Designing a minibinder for a YheE family protein

The target is a YheE family protein from Bacillales.

Target sequence: MISHFQWRERKNNWLNKEWYISFYFRGVHYKAIYYKDGSIQWQTQKPPSDAQEVITEQIHDLVLYHIFEDHTPPL

Starting binder: SAEIARNTAKFLRDRKFLRRRHRILMAKFRARAKTKSAALRAALARLGVSPGLSRRIVAAYERQWADWMRRKRNKFNRAMRRDRAEFLRAIQ

Backbone model:
Amino acid sequence: MISHFQWRERKNNWLNKEWYISFYFRGVHYKAIYYKDGSIQWQTQKPPSDAQEVITEQIHDLVLYHIFEDHTPPL
Amino acid sequence: SAEIARNTAKFLRDRKFLRRRHRILMAKFRARAKTKSAALRAALARLGVSPGLSRRIVAAYERQWADWMRRKRNKFNRAMRRDRAEFLRAIQ
């Protein structure tokens, strides 16, 4: 499970929107550029190969969740 | 022009991807809402809460989930409309 997910718009281009993202996984800090088409350009090492699919799915969800203002789901 | 056609194709592909991700995310929240509602119902039964009161409490909780998901859907739809408007201005 990734933690401390942060994001910030890198480009505000109508066609090629990009976000800086960062998070921790198993105590290791990762940084990447997330593109509008869902591709990820790692700026640090990639996550372990056995976790890449799960991490990628979580990143897609977190980016989409945070594109719009945060609202806490019901407890 | 060929440039407009390429940009239109990318715009449409990106929208399709985002809509797919949104559908997946909302399905995950719907499943979580079902799990949380079942846990609430079970907890009320353990506490001896009457069936009528339990139904009201669970219904109110489920309305909160529905309202929250509706708000997230509305925000996504607004962002998609803004994105389309930006695209249409760019190809003028």
């Amino acid at each position: 499970m990734i933690s401390h997910f942060q994001w910030r718009e890198r480009k505000n281009n109508w066609l090629n929107k990009e976000w800086y993202i960062s998070f921790y996984f198993r105590g290791v800090h990762y940084k990447a550029i997330y593109y509008k088409d869902g591709s990820i350009q790692w700026q640090t090492q990639k996550p372990p190969s056995d976790a890449q699919e799960v991490i990628t799915e979580q990143i897609h969800d977190l980016v989409l969740y945070h594109i719009f203002e945060d609202h806490t789901p019901p407890l | 022009s060929a440039e407009i056609a390429r940009n239109t194709a990318k715009f449409l592909r990106d929208r399709k991807f985002l809509r797919r991700r949104h559908r997946i995310l909302m399905a995950k929240f719907r499943a979580r809402a079902k799990t949380k509602s079942a846990a609430l119902r079970a907890a009320l039964a353990r506490l001896g809460v009457s069936p009528g009161l339990s139904r009201r409490i669970v219904a109110a909780y489920e309305r909160q989930w529905a309202d929250w998901m509706r708000r997230k859907r509305n925000k996504f739809n607004r962002a998609m409309r803004r994105d389309r408007a930006e695209f249409l201005r760019a190809i003028q």

All structures and binding changes here are computed predictions, not laboratory measurements.

1. Q: Binder Y61 has no steady target contact, while D83 forms salt bridges with target K17 and K36. In the model, do Y61F and D83A together tighten or loosen the complex?

A: They loosen it. F61 rests against target L75, but A83 makes no lasting contact. The lost charge pairing is a likely cause, though the edits are not separated here.

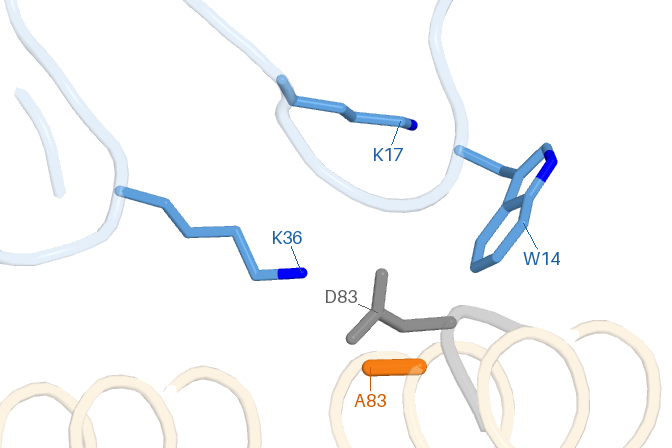
D83A near target W14, K17 and K36, with the old side chain gray, the new one orange and target residues blue. The close-ups each come from a single predicted structure, whose polar contacts are dashed; the text follows the consensus of the predictions, so the two can differ.

2. Q: F17, in the binder's first helix, lies against target D37 and G38. Is predicted binding impaired by F17L?

A: Yes, it is. Leucine only grazes D37, and binder R21 loses its salt bridges to target E57 and D61. A broad ring probably covers the surface at G38 better.

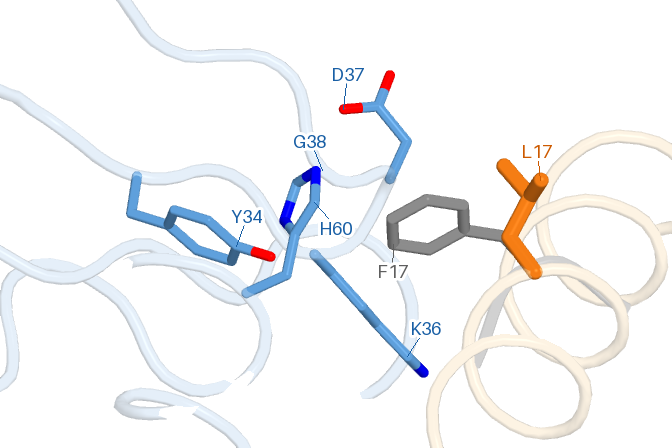
F17L with target D37, G38 and H60.

3. Q: F87, in the binder's second helix, touches target W14. Is F87I predicted to improve on the working design?

A: No, it is a step backward. Isoleucine still touches W14, but binder N7 no longer does. An aromatic ring may fit tryptophan better than a branched chain.

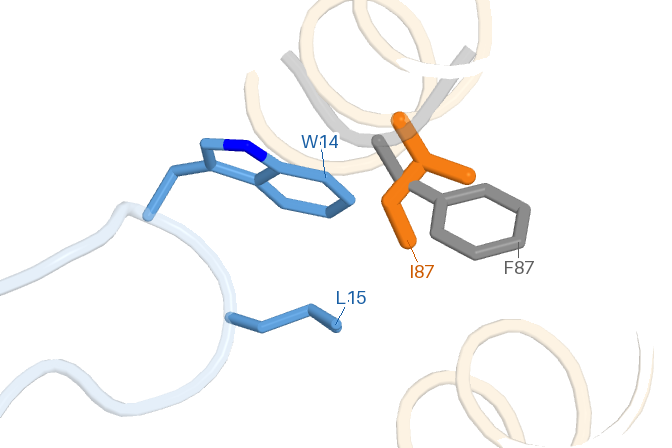
F87I with target W14 and L15.

4. Q: Consider K10R, at a lysine that leans on target L15 and hydrogen-bonds to its backbone. Does it raise, lower or preserve predicted binding?

A: It lowers it. Arginine still meets L15 but bonds to target N16 instead. The charge is unchanged, so the backbone bond may be what matters.

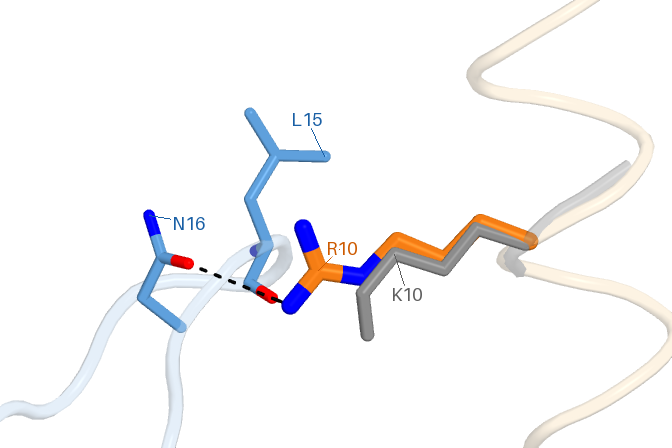
K10R with target L15 and N16.

5. Q: Binder R21 pairs with target E57 and D61 and touches H60, while D83 pairs with target K17 and K36. Suppose R21Y and D83W were introduced. What would happen to binding?

A: It is predicted to weaken greatly, and the model cannot place the binder reliably. Replacing both charges with bulky rings probably removes important anchors.

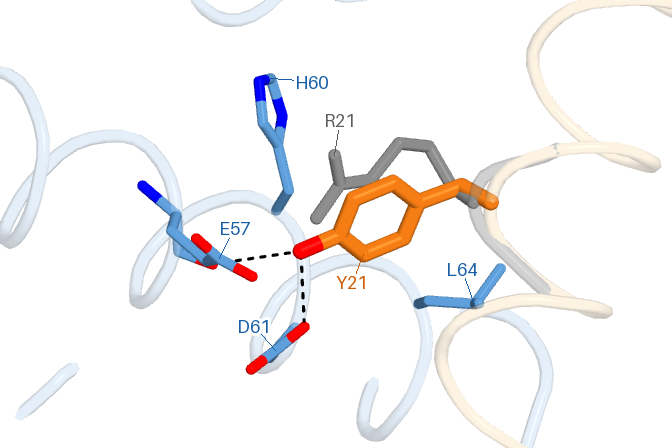
R21Y with target E57, H60, D61 and L64.

6. Q: K72, in the binder's second helix, rests on target Y65. In the model, does K72R tighten or loosen the complex?

A: Neither; it is about the same. Arginine keeps the contact and adds a hydrogen bond to Y65's backbone, with no evident benefit. The working design keeps lysine.

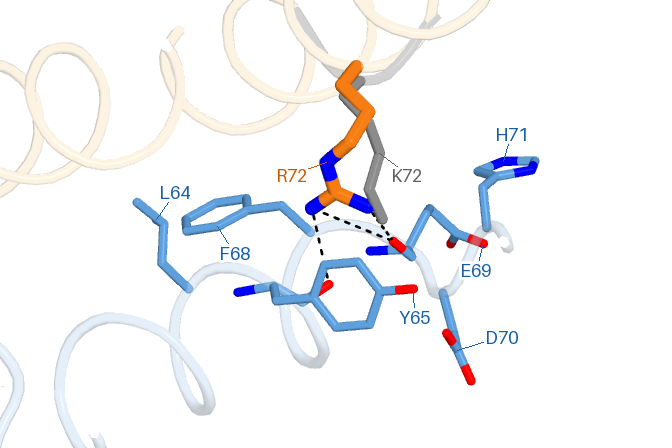
K72R with target Y65, F68 and E69.

7. Q: Binder K10 holds target L15 by packing and a backbone hydrogen bond, whereas the binder's own K36 has no steady target contact. Is predicted binding impaired by K10W with K36L?

A: Yes, it is impaired. Neither new residue stays in touch with the target. As in trial 4, the backbone bond disappears, a plausible cause, although K36L could contribute.

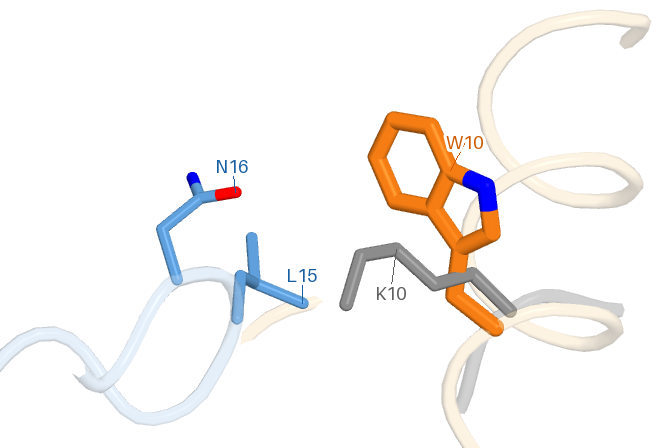
K10W with target L15 and N16.

8. Q: A90, near the binder's C-terminus, sits against target W14. Is A90G predicted to improve on the working design?

A: Yes, and it is carried forward. Glycine hardly reaches W14 and binder N7 loses that contact, but F87 now meets target L15. Removing the methyl group may let the helix end settle differently against this loop.

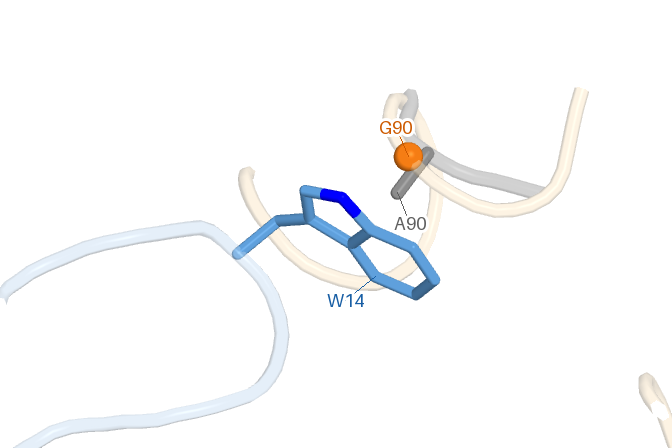
A90G with target W14.

9. Q: Consider F17H with R21A. Binder F17 covers target D37, G38 and H60, and R21 pairs with E57 and D61 beside H60. Do these edits raise, lower or preserve predicted binding?

A: They lower it sharply, leaving no trustworthy bound arrangement. Alanine cannot form salt bridges, and histidine offers a smaller, more polar ring. Either change could be responsible.

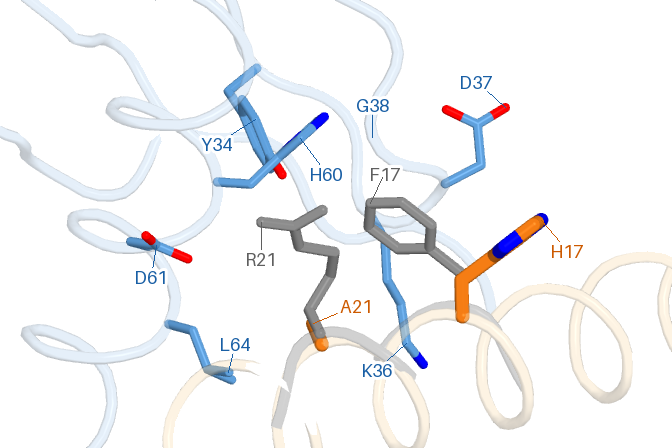
R21A and F17H, laid onto the earlier design's pose, with target D37, G38, H60 and D61.

10. Q: Binder K72 now only brushes target Y65, F68, E69 and D70, while A79 touches F68. Suppose K72G and A79W were introduced. What would happen to binding?

A: It is predicted to improve, and both edits join the working design. G72 just skims F68, W79 lies against target K17, and binder R21 gains contact with target L64. Tryptophan may usefully cover the lysine's hydrocarbon stem, but neither edit is tried alone.

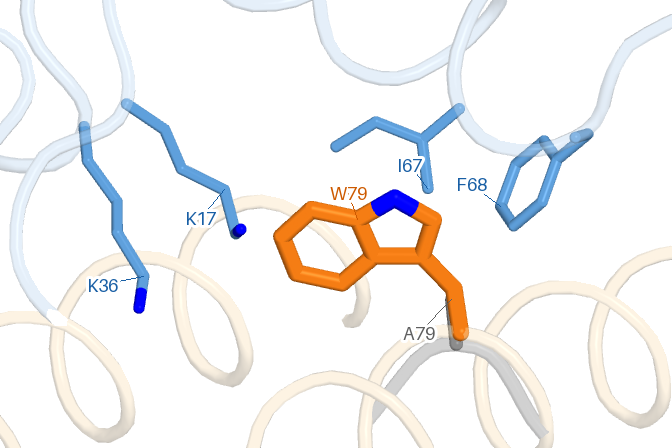
A79W with target K17, K36, I67 and F68.

11. Q: H22, in the binder's first helix, scarcely reaches target L64. In the model, does H22M tighten or loosen the complex?

A: Neither; little changes, and histidine stays. Methionine settles against target F68, but this nonpolar contact brings no clear gain.

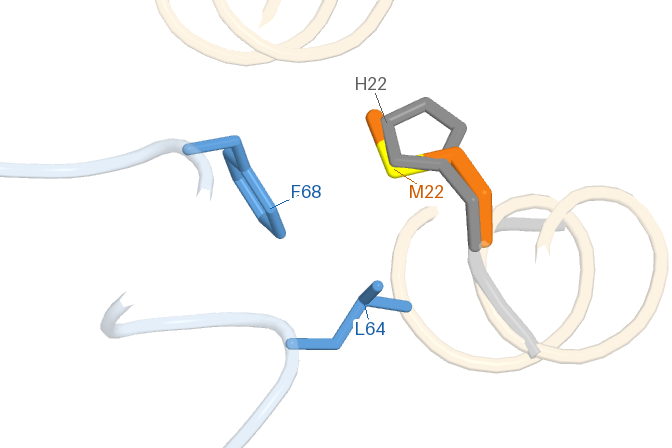
H22M with target L64 and F68.

12. Q: Binder D14 touches target K36 and sits close to the like-charged D37. R21 pairs with target E57 and D61 and touches H60 and L64. Is predicted binding impaired by D14W with R21T?

A: Yes, severely. W14 in the binder keeps the packing and bonds to the backbone of target K36, but T21 retains only L64. Every variant replacing R21 fares far worse, suggesting its salt bridges matter, although each carries another edit.

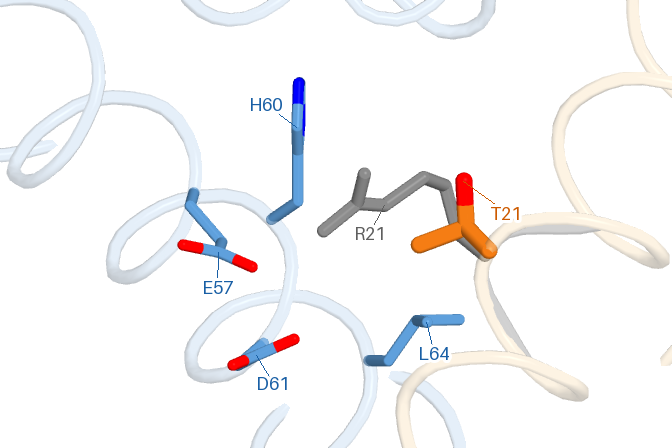
R21T with target E57, H60, D61 and L64.

13. Q: Binder D83 still pairs with target K17 and K36. Is D83A alone predicted to improve on the working design?

A: No, it is a large step backward. Alanine barely reaches K17, and both salt bridges vanish. This isolates an edit from trial 1 and suggests that the target's lysines need a negative partner.

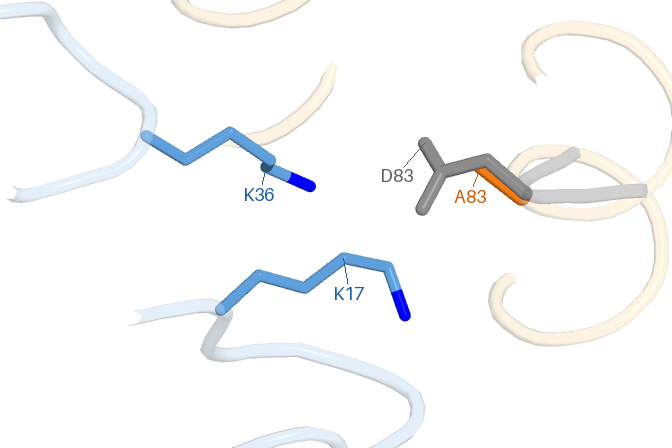
D83A with target K17 and K36.

14. Q: Consider N7Q with R15S, both in the binder's first helix. N7 now touches target L15, and R15 has no steady contact. Do they raise, lower or preserve predicted binding?

A: They raise it, and both are kept. Q7 still meets L15, and S15 grazes target K36. Elsewhere, binder H22, F29 and W79 gain contact with target L64, P73 and W19, respectively. The local contacts explain little; removing a positive charge near target K36 might help.

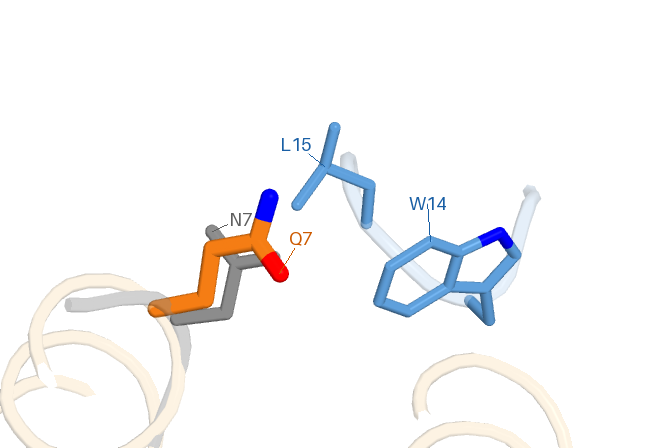
N7Q with target W14 and L15.

15. Q: Binder F17 covers target D37, G38 and H60, and D83 pairs with target K17 and K36. Suppose F17W and D83H were introduced. What would happen to binding?

A: It is predicted to weaken. W17 keeps the same partners. H83 touches both lysines and hydrogen-bonds to K36, which also forms a salt bridge with binder D14. Given trial 13, losing the charge at 83 is the likelier cause, though tryptophan's effect is unresolved.

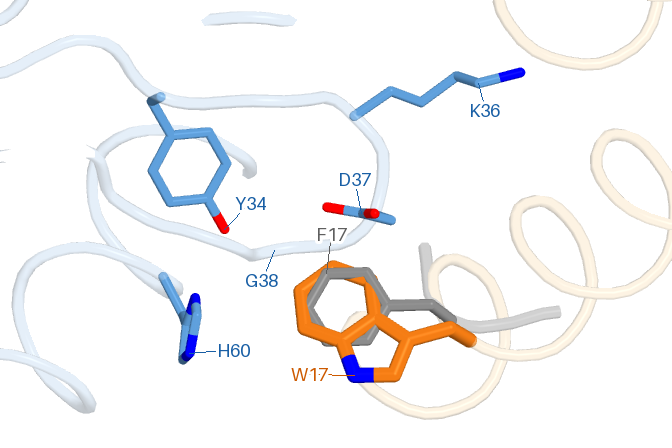
F17W with target D37, G38 and H60.

16. Q: M26, in the binder's first helix, only brushes target E69. In the model, does M26R tighten or loosen the complex?

A: Neither; it is roughly equal, so methionine stays. Arginine also just skims E69, forming no salt bridge. A nearby opposite charge apparently offers little unless the side chains meet.

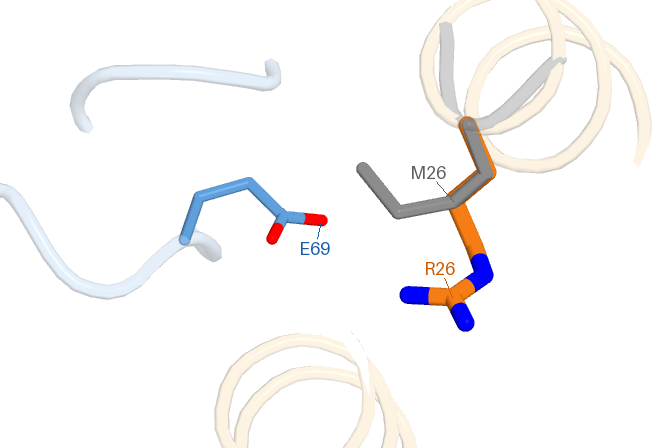
M26R with target E69.

The best design is the one from trial 14. It carries N7Q, R15S, K72G, A79W and A90G, and is predicted to bind far better than the start, with a confidently modelled interface.

Final binder: SAEIARQTAKFLRDSKFLRRRHRILMAKFRARAKTKSAALRAALARLGVSPGLSRRIVAAYERQWADWMRRGRNKFNRWMRRDRAEFLRGIQ

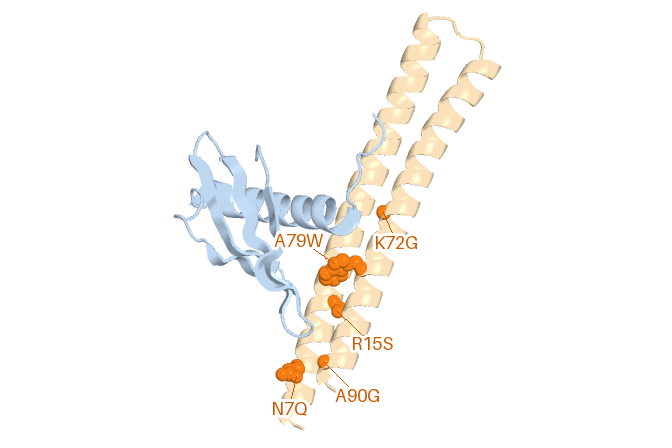
The final complex, with the target pale blue, the binder pale orange and side chains that differ from the start as orange spheres.

For this target, the predictions favor two charged anchors: aspartate at binder position 83, facing target K17 and K36, and arginine at 21, facing target E57 and D61. The evidence for D83 is more direct, since it is replaced alone.

They also favor phenylalanine at binder 17, over target D37, G38 and H60, and at 87, against target W14. Lysine is preferred at 10, though its contact with target L15 does not persist in the final model. Glycine suits 90, and tryptophan at 79 is favored together with glycine at 72. Binder L25, F29, W68 and F76 provide nonpolar packing along target L64, Y65, F68 and the C-terminal loop, but remain untested.

The predictions argue against neutralizing either anchor or swapping the phenylalanines at 17 and 87 for aliphatic side chains. An added contact alone, as with K72R or H22M, need not improve modelled binding.